User: The target is a DUF4177 domain-containing protein from Thermomonosporaceae: MGQASLTGVRAKLRVRYLDWRTAYERDTVVRHLEALALELERRGWRCVRTYQEVVPVRTPLLRVYGGRMAVTLCVLAVPERRWGIHEAARGRDGFVCHCGGDAALVVDRFLRRG

The starting design is a 72-residue minibinder: QKEKREFIKKYAKMFKDFLDEEDKEELLEPYKKTNDKTIKKALSKLFKKLKDEDQIFDAMLIYIALFIRENQ

The two are predicted to dock like this:
């Protein structure tokens, strides 16, 4: 058994709190995804919104298509009461940028890399 | 704020179940030589100054520590 620092326990609890906030503030998550989708569509991306489908989806997702790529994005609560756009397949490790401000520009560049 | 205190208590009880024994030992280490009354006083002071998320998590950590000790 290894030793864990208090930093590890704090981080573990913070992640669980942030996951709870993401689920609890679903309407806020959807608003951020929709704002992002509209901006990406203005830049020529095609977006499919799971939160507008007939079958309920627990986690709101935005699927983005363009050229040879397809990426699924989600919005998660992050520290300091902010929201982060993430590559859904990587969960919290997939952080791209915070919502608002220049988010669509950053996401556009993220999508074009590769 | 009163709603923040009730939030802390509710979710501290829920989140303690996600801690393994190593996590619990780490959490209790700062309080090995501190009685429950002193810990409760510190928690009471913290509840009066809940300004940001860090203070909320500090309160959660202390509340979980008290809850674990009460069940030992």
């Amino acid at each position: 058994m290894g030793q864990a620092s208090l930093t590890g326990v704090r981080a573990k609890l913070r992640v669980r709190y942030l996951d709870w906030r993401t689920a609890y503030e679903r309407d806020t998550v959807v608003r951020h995804l929709e704002a992002l989708a509209l901006e990406l569509e203005r830049r020529g991306w095609r977006c499919v919104r799971t939160y507008q489908e007939v079958v309920p989806v627990r986690t709101p997702l935005l699927r983005v298509y363009g050229g040879r790529m397809a990426v699924t994005l989600c919005v998660l609560a992050v520290p300091e009461r902010r929201w982060g756009i993430h590559e859904a397949a990587r969960g919290r490790d997939g952080f791209v940028c915070h919502c608002g401000g220049d988010a669509a520009l950053v996401v556009d560049r993220f999508l074009r890399r590769g | 704020q009163k709603e923040k205190r009730e939030f802390i208590k509710k979710y501290a009880k829920m989140f303690k179940d996600f801690l393994d024994e190593e996590d619990k030992e780490e959490l209790l280490e700062p309080y090995k030589k501190t009685n429950d009354k002193t810990i409760k006083k510190a928690l009471s002071k913290l509840f009066k100054k809940l300004k940001d998320e860090d203070q909320i998590f500090d309160a959660m950590l202390i509340y979980i520590a008290l809850f674990i000790r009460e069940n030992q």

What does the site look like?

Expert: It is mostly helical, running from target L6 to Y24 and mixing hydrophobic side chains with many basic ones. Target V78 and P79 contribute from a strand, and E25, E80 and R81 from loops. The starting binder has no reliable predicted placement on it. All structures and outcomes here are computed predictions, unverified by experiment.

User: Would the binder bind better or worse after Y11R and L19M?

Expert: Far better, by prediction. R11, in binder helix 1, hydrogen bonds to target Y17, lies against W20 and forms a salt bridge with E25, despite the like charge of target R21 nearby. The binder's loop residue M19 only grazes target L13 and R16. Arginine offers a charge pairing that tyrosine cannot, though neither mutation is isolated. This variant becomes the incumbent, the best design so far, on which further mutations build.

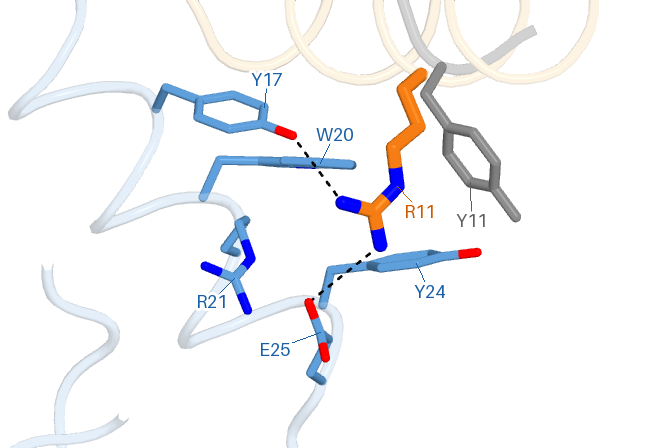
Y11R near target Y17, W20, R21, Y24 and E25, with the old binder laid onto the new pose, the old side chain gray, the new one orange and target residues blue. In every panel, a dashed line is a polar contact in that particular model; some don't hold up in repeat predictions, and the text doesn't count them.

User: Is the F15M, E26D, L27V variant worse at binding than the incumbent?

Expert: Yes, it is predicted to be worse, so it is dropped. M15 still meets target R16, Y17 and W20, D26 keeps the salt bridge to target K12, and V27 still touches target L13. Smaller side chains may fit less snugly, but such similar contacts explain little.

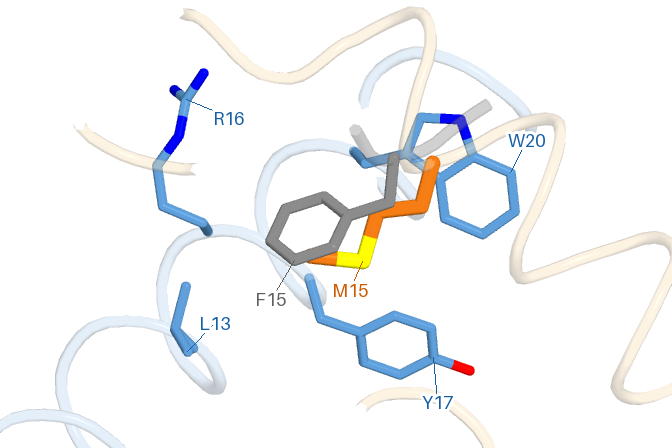
F15M beside target L13, R16, Y17 and W20.

User: Do F15M, M19L and D23E strengthen the binder's hold on the target?

Expert: No, predicted binding gets far weaker, and no dependable pose remains. In the incumbent, F15 rests against target R16, Y17 and W20, while D23 in helix 2 pairs with target R16. Binder M19 is also nearby, so the three mutations may jointly disturb the fit around that arginine.

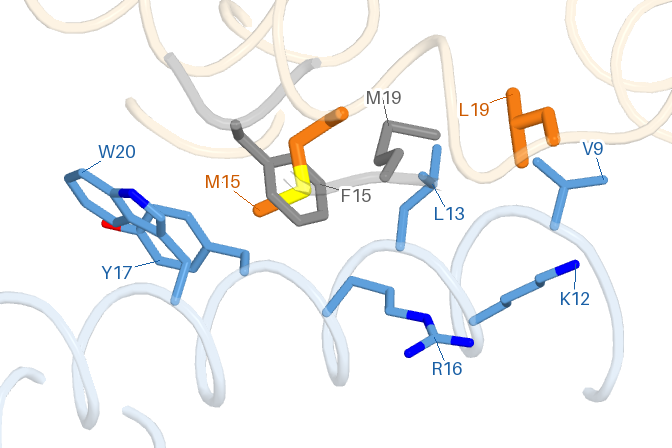
F15M and M19L with target V9, K12, L13, R16, Y17 and W20.

User: Does the R11I, E53K, D58Y variant still hold on as well as the incumbent?

Expert: No, it is expected to hold far less well, and its placement becomes uncertain. Each mutation removes a salt-bridging side chain: binder R11 pairs with target E25, binder E53 with target R14, and binder D58 with target R10. E53K also brings positive charge toward an arginine, which probably adds to the cost.

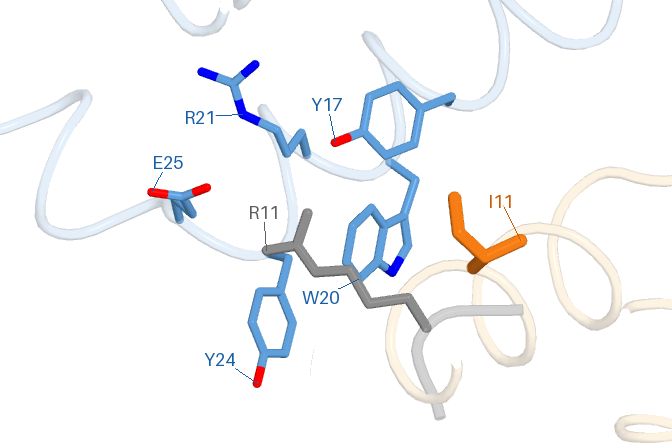
R11I among target Y17, W20, R21, Y24 and E25.

User: Is the M14F variant a poorer binder than the incumbent?

Expert: Yes, poorer in the predictions. M14, in binder helix 1, touches both target W20 and Y24, whereas phenylalanine reaches only W20. A rigid ring may adapt to these aromatics less easily than flexible methionine, which stays.

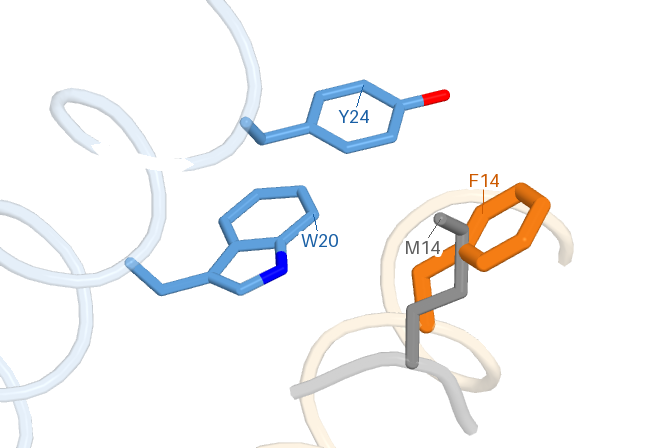
M14F next to target W20 and Y24.

User: Could F15M, D20E and E26N boost affinity for the target?

Expert: No, they are predicted to reduce it sharply, leaving no trustworthy pose. Binder D20 only brushes target R16, but E26N removes the charge that pairs with target K12, and F15M removes an aromatic ring from the interface. Either loss could matter, and their effects cannot be separated here.

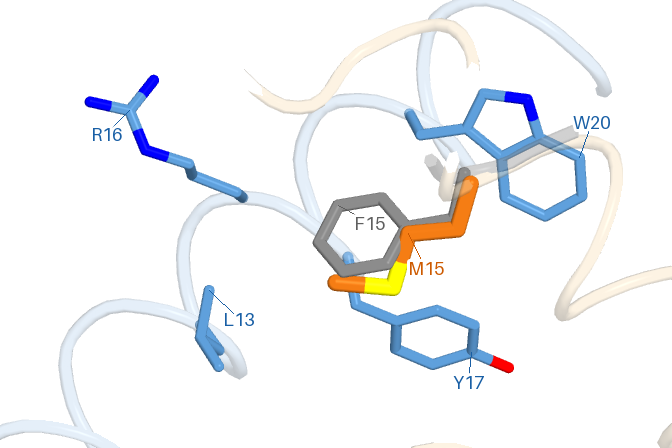
F15M with target L13, R16, Y17 and W20.

User: Would binding be better or worse after D58T alone?

Expert: Far worse, the prediction says, with no clear bound position. D58, in binder helix 4, lies against target R10 and forms a salt bridge with it. Neutral threonine cannot replace that pairing, and its branched side chain may also suit the helix poorly. The incumbent keeps D58.

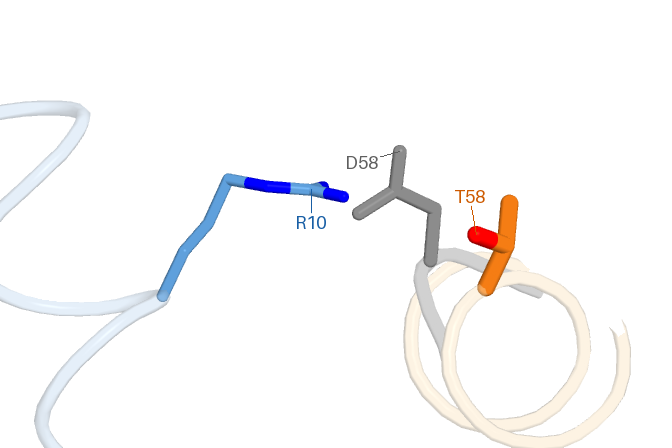
D58T beside target R10.

User: Is the M14S, K32S, I56E variant worse at binding than the incumbent?

Expert: No, it is predicted to be better, and all three mutations carry forward. S14 keeps contact with target W20 and Y24 and adds a hydrogen bond to W20. Binder I56 has no lasting partner, whereas E56 forms a salt bridge with target R81. Binder E53 also gains a salt bridge to target R21 and a hydrogen bond to the R81 backbone, although binder D54 lets go of target R10. Position 32 has no steady contact either way, so the new polar links are the likelier explanation.

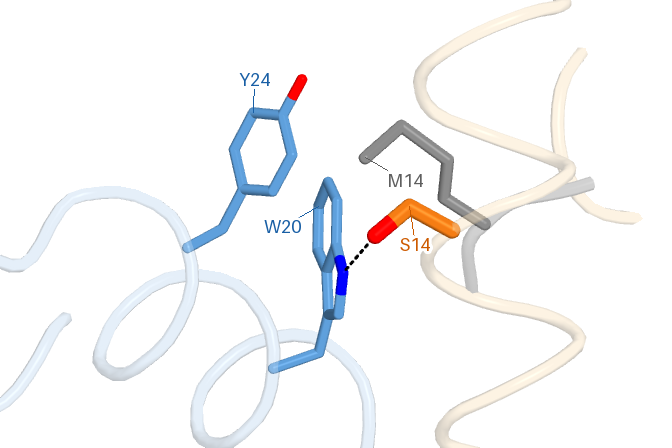
M14S next to target W20 and Y24.

User: Does P30L strengthen the binder's grip?

Expert: Yes, it strengthens modelled binding, and L30 joins the incumbent. Both side chains touch target L6, and binder D23 and L61 actually lose contact with target L13, so the contacts do not explain the gain. Proline tends to disrupt helices, and leucine may steady binder helix 2.

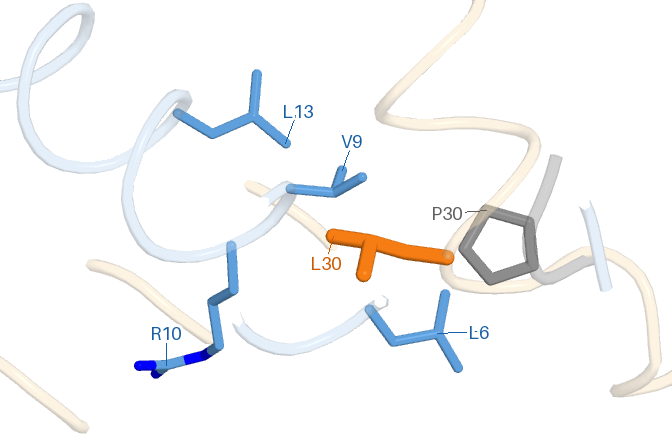
P30L near target L6, V9, R10 and L13.

User: With M19A and M60F, does the binder still hold on as well?

Expert: No, its predicted hold is far weaker. A19 loses the light touch on target L13, while F60 meets target Y17 and W20 as methionine does. Elsewhere, binder R11 loses its salt bridge to target E25, and binder F15 comes away from target R16 and Y17. A cavity at 19 or crowding at 60 could be displacing helix 1. Both methionines stay.

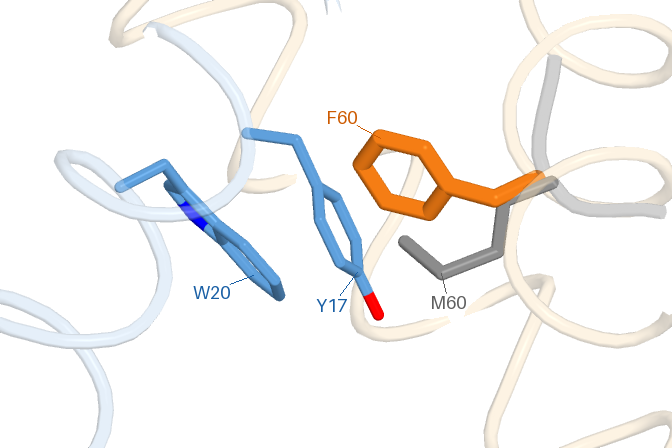
M60F beside target Y17 and W20.

User: Is the L27V, E29L, D52T variant a poorer binder than the incumbent?

Expert: No, it is computed to be a better binder and takes over. V27 preserves contact with target L13. L29 settles against target L6, which the glutamate only skims, plausibly a better hydrophobic match. Binder D52 hardly reaches target R81, whereas T52 and its loop neighbour K51 both make backbone hydrogen bonds to it. No single mutation can take the credit.

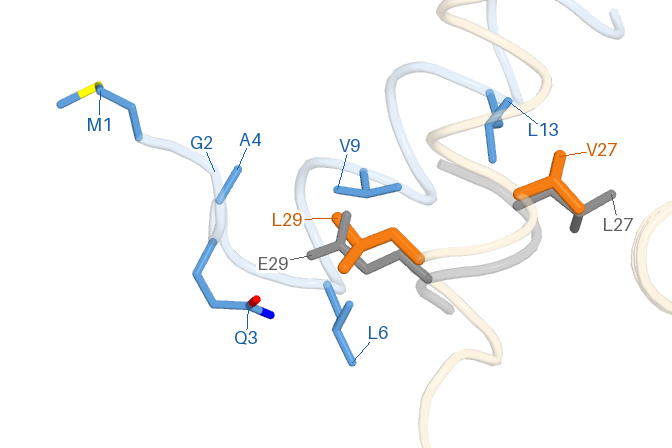
E29L and L27V with target residues including Q3, L6, V9 and L13.

User: Could S14V, E26F and D54E raise the binder's affinity?

Expert: No, predicted affinity falls a long way. V14 cannot keep serine's hydrogen bond to target W20. F26 still touches target V9, K12 and L13 but gives up the salt bridge to K12. Binder E54 pairs with target R10 as well as R14, which apparently fails to make up for those losses.

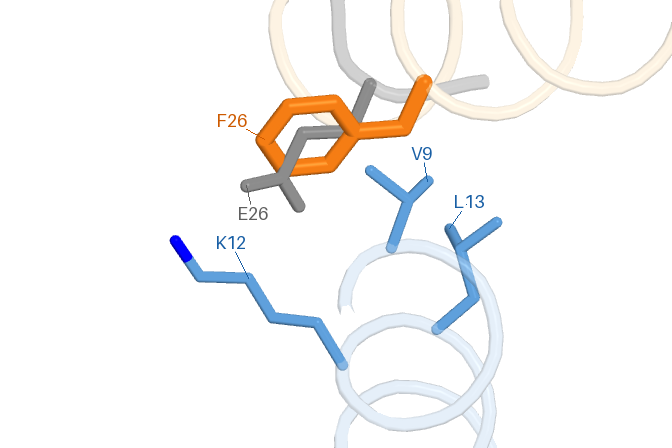
E26F against target V9, K12 and L13.

User: Would the binder do better or worse with M19H?

Expert: Far worse in the predictions, with no credible pose. M19 makes only glancing contact with target L13 and R16, so its contacts hardly explain this. Methionine may support the binder's loop in a way that the more polar histidine cannot. The variants replacing it with leucine or alanine fit that idea, though they carry other mutations.

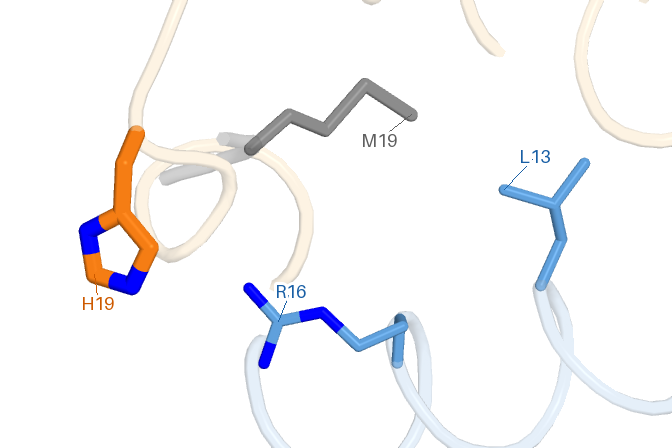
M19H near target L13 and R16, with the variant laid onto the incumbent's pose.

User: Is the S14R, E26F, T52D variant worse at binding than the incumbent?

Expert: Yes, it is predicted to be far worse. Binder R14 hydrogen bonds to target Y24 instead of W20, and F26 again lacks the salt bridge to target K12. Binder positions 51 and 52 both lose their backbone hydrogen bonds to target R81. Both E26F variants fare badly, suggesting that the charge matters, although neither isolates it.

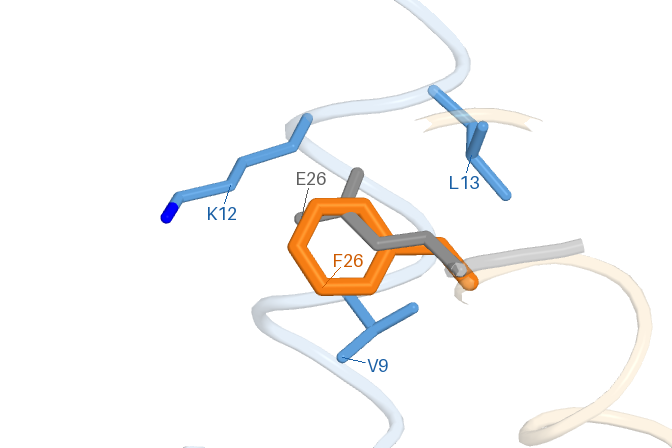
E26F beside target V9, K12 and L13.

User: Do R11L, F15M and E53Q tighten the hold on the target?

Expert: No, computed binding becomes far weaker, and the binder cannot be placed reliably. In the incumbent, E53 forms a salt bridge with target R21 and hydrogen bonds to target Y17 and the backbone of E80 and R81. Glutamine has a similar shape but no charge. R11L also removes the partner of target E25, and F15M removes a ring, so the damage may be shared.

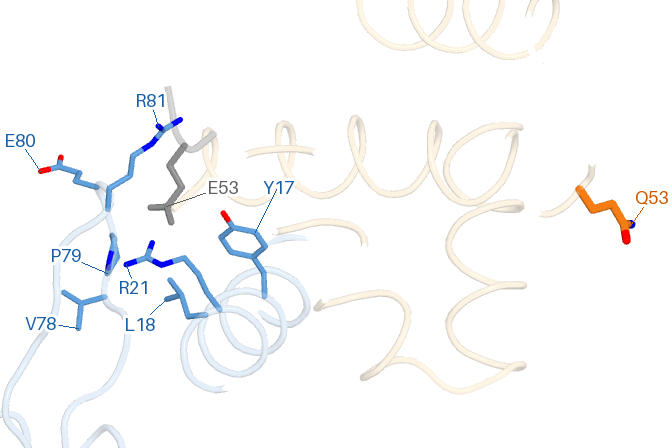
E53Q near target Y17, R21, E80 and R81, with the variant laid onto the incumbent's pose.

User: Does the F15Y, E26D, F57L variant hold on as well as before?

Expert: No, it is modelled to hold far less well, and the pose shifts. Binder F57 spans target R10, L13, R14 and Y17, while leucine reaches only the last two. Y15 has no lasting target contact, perhaps because its hydroxyl fits poorly where phenylalanine sits. D26 retains only the salt bridge to target K12. Some of these losses may follow from the shift itself.

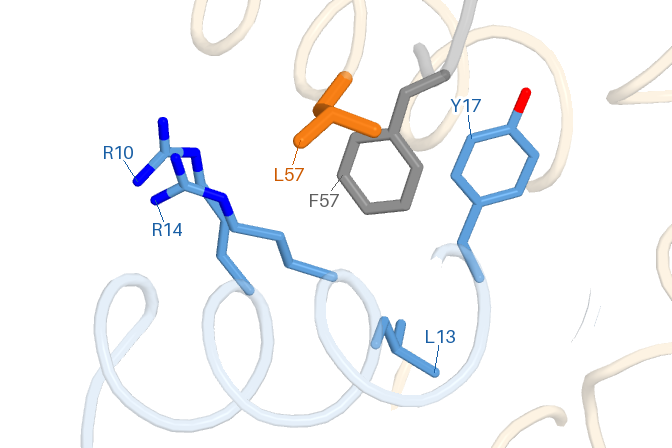
F57L with target R10, L13, R14 and Y17.

User: Is the K13E, T34M variant a poorer binder than the incumbent?

Expert: No, it is predicted to be about equivalent, so the incumbent stays. Neither binder position engages the target steadily before or after, which probably explains why even a charge reversal makes little difference.

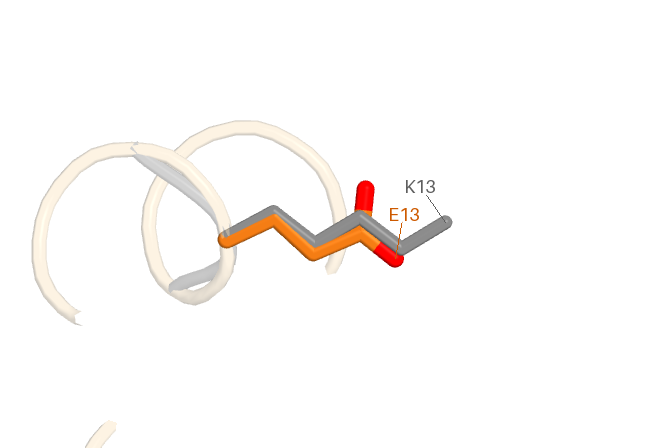
K13E, with no target residue close enough to be drawn.

User: Which design is best overall?

Expert: The incumbent carrying Y11R, M14S, L19M, L27V, E29L, P30L, K32S, D52T and I56E has a confidently modelled interface and is predicted to bind far better than the start.

Its sequence is: QKEKREFIKKRAKSFKDFMDEEDKEEVLLLYSKTNDKTIKKALSKLFKKLKTEDQEFDAMLIYIALFIRENQ

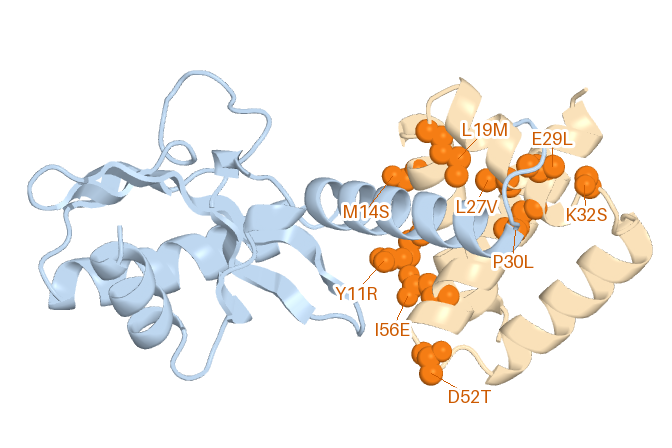
The final complex, with the target pale blue, the binder pale orange and side chains that differ from the start as orange spheres.

User: What does this target want from a binder?

Expert: The predictions favor a hydrophobic centre ringed by complementary charges. Binder F15, F18, F57 and M60 cover the target helix around Y17 and W20, while aliphatic V27, L29 and L30 cover target L6 and L13. Small, polar S14 hydrogen bonds to target W20.

Acidic side chains meet the target's basic ones: binder E22 and E26 pair with target K12, D23 with target R16, E53 with target R21, D54 with target R14, E56 with target R81, and D58 with target R10. Of these, only D58 is tested alone. Binder R11 supplies the opposite pairing with target E25, and the backbone at binder 51 and 52 holds target R81.

The predictions also favor keeping methionine at binder position 19, despite its faint contact. They disfavor histidine there, phenylalanine at 14, proline at 30 and threonine at 58. Less certainly, since the mutations come in groups, they disfavor replacing F15 or F57, or removing the charges at 11, 26 and 53.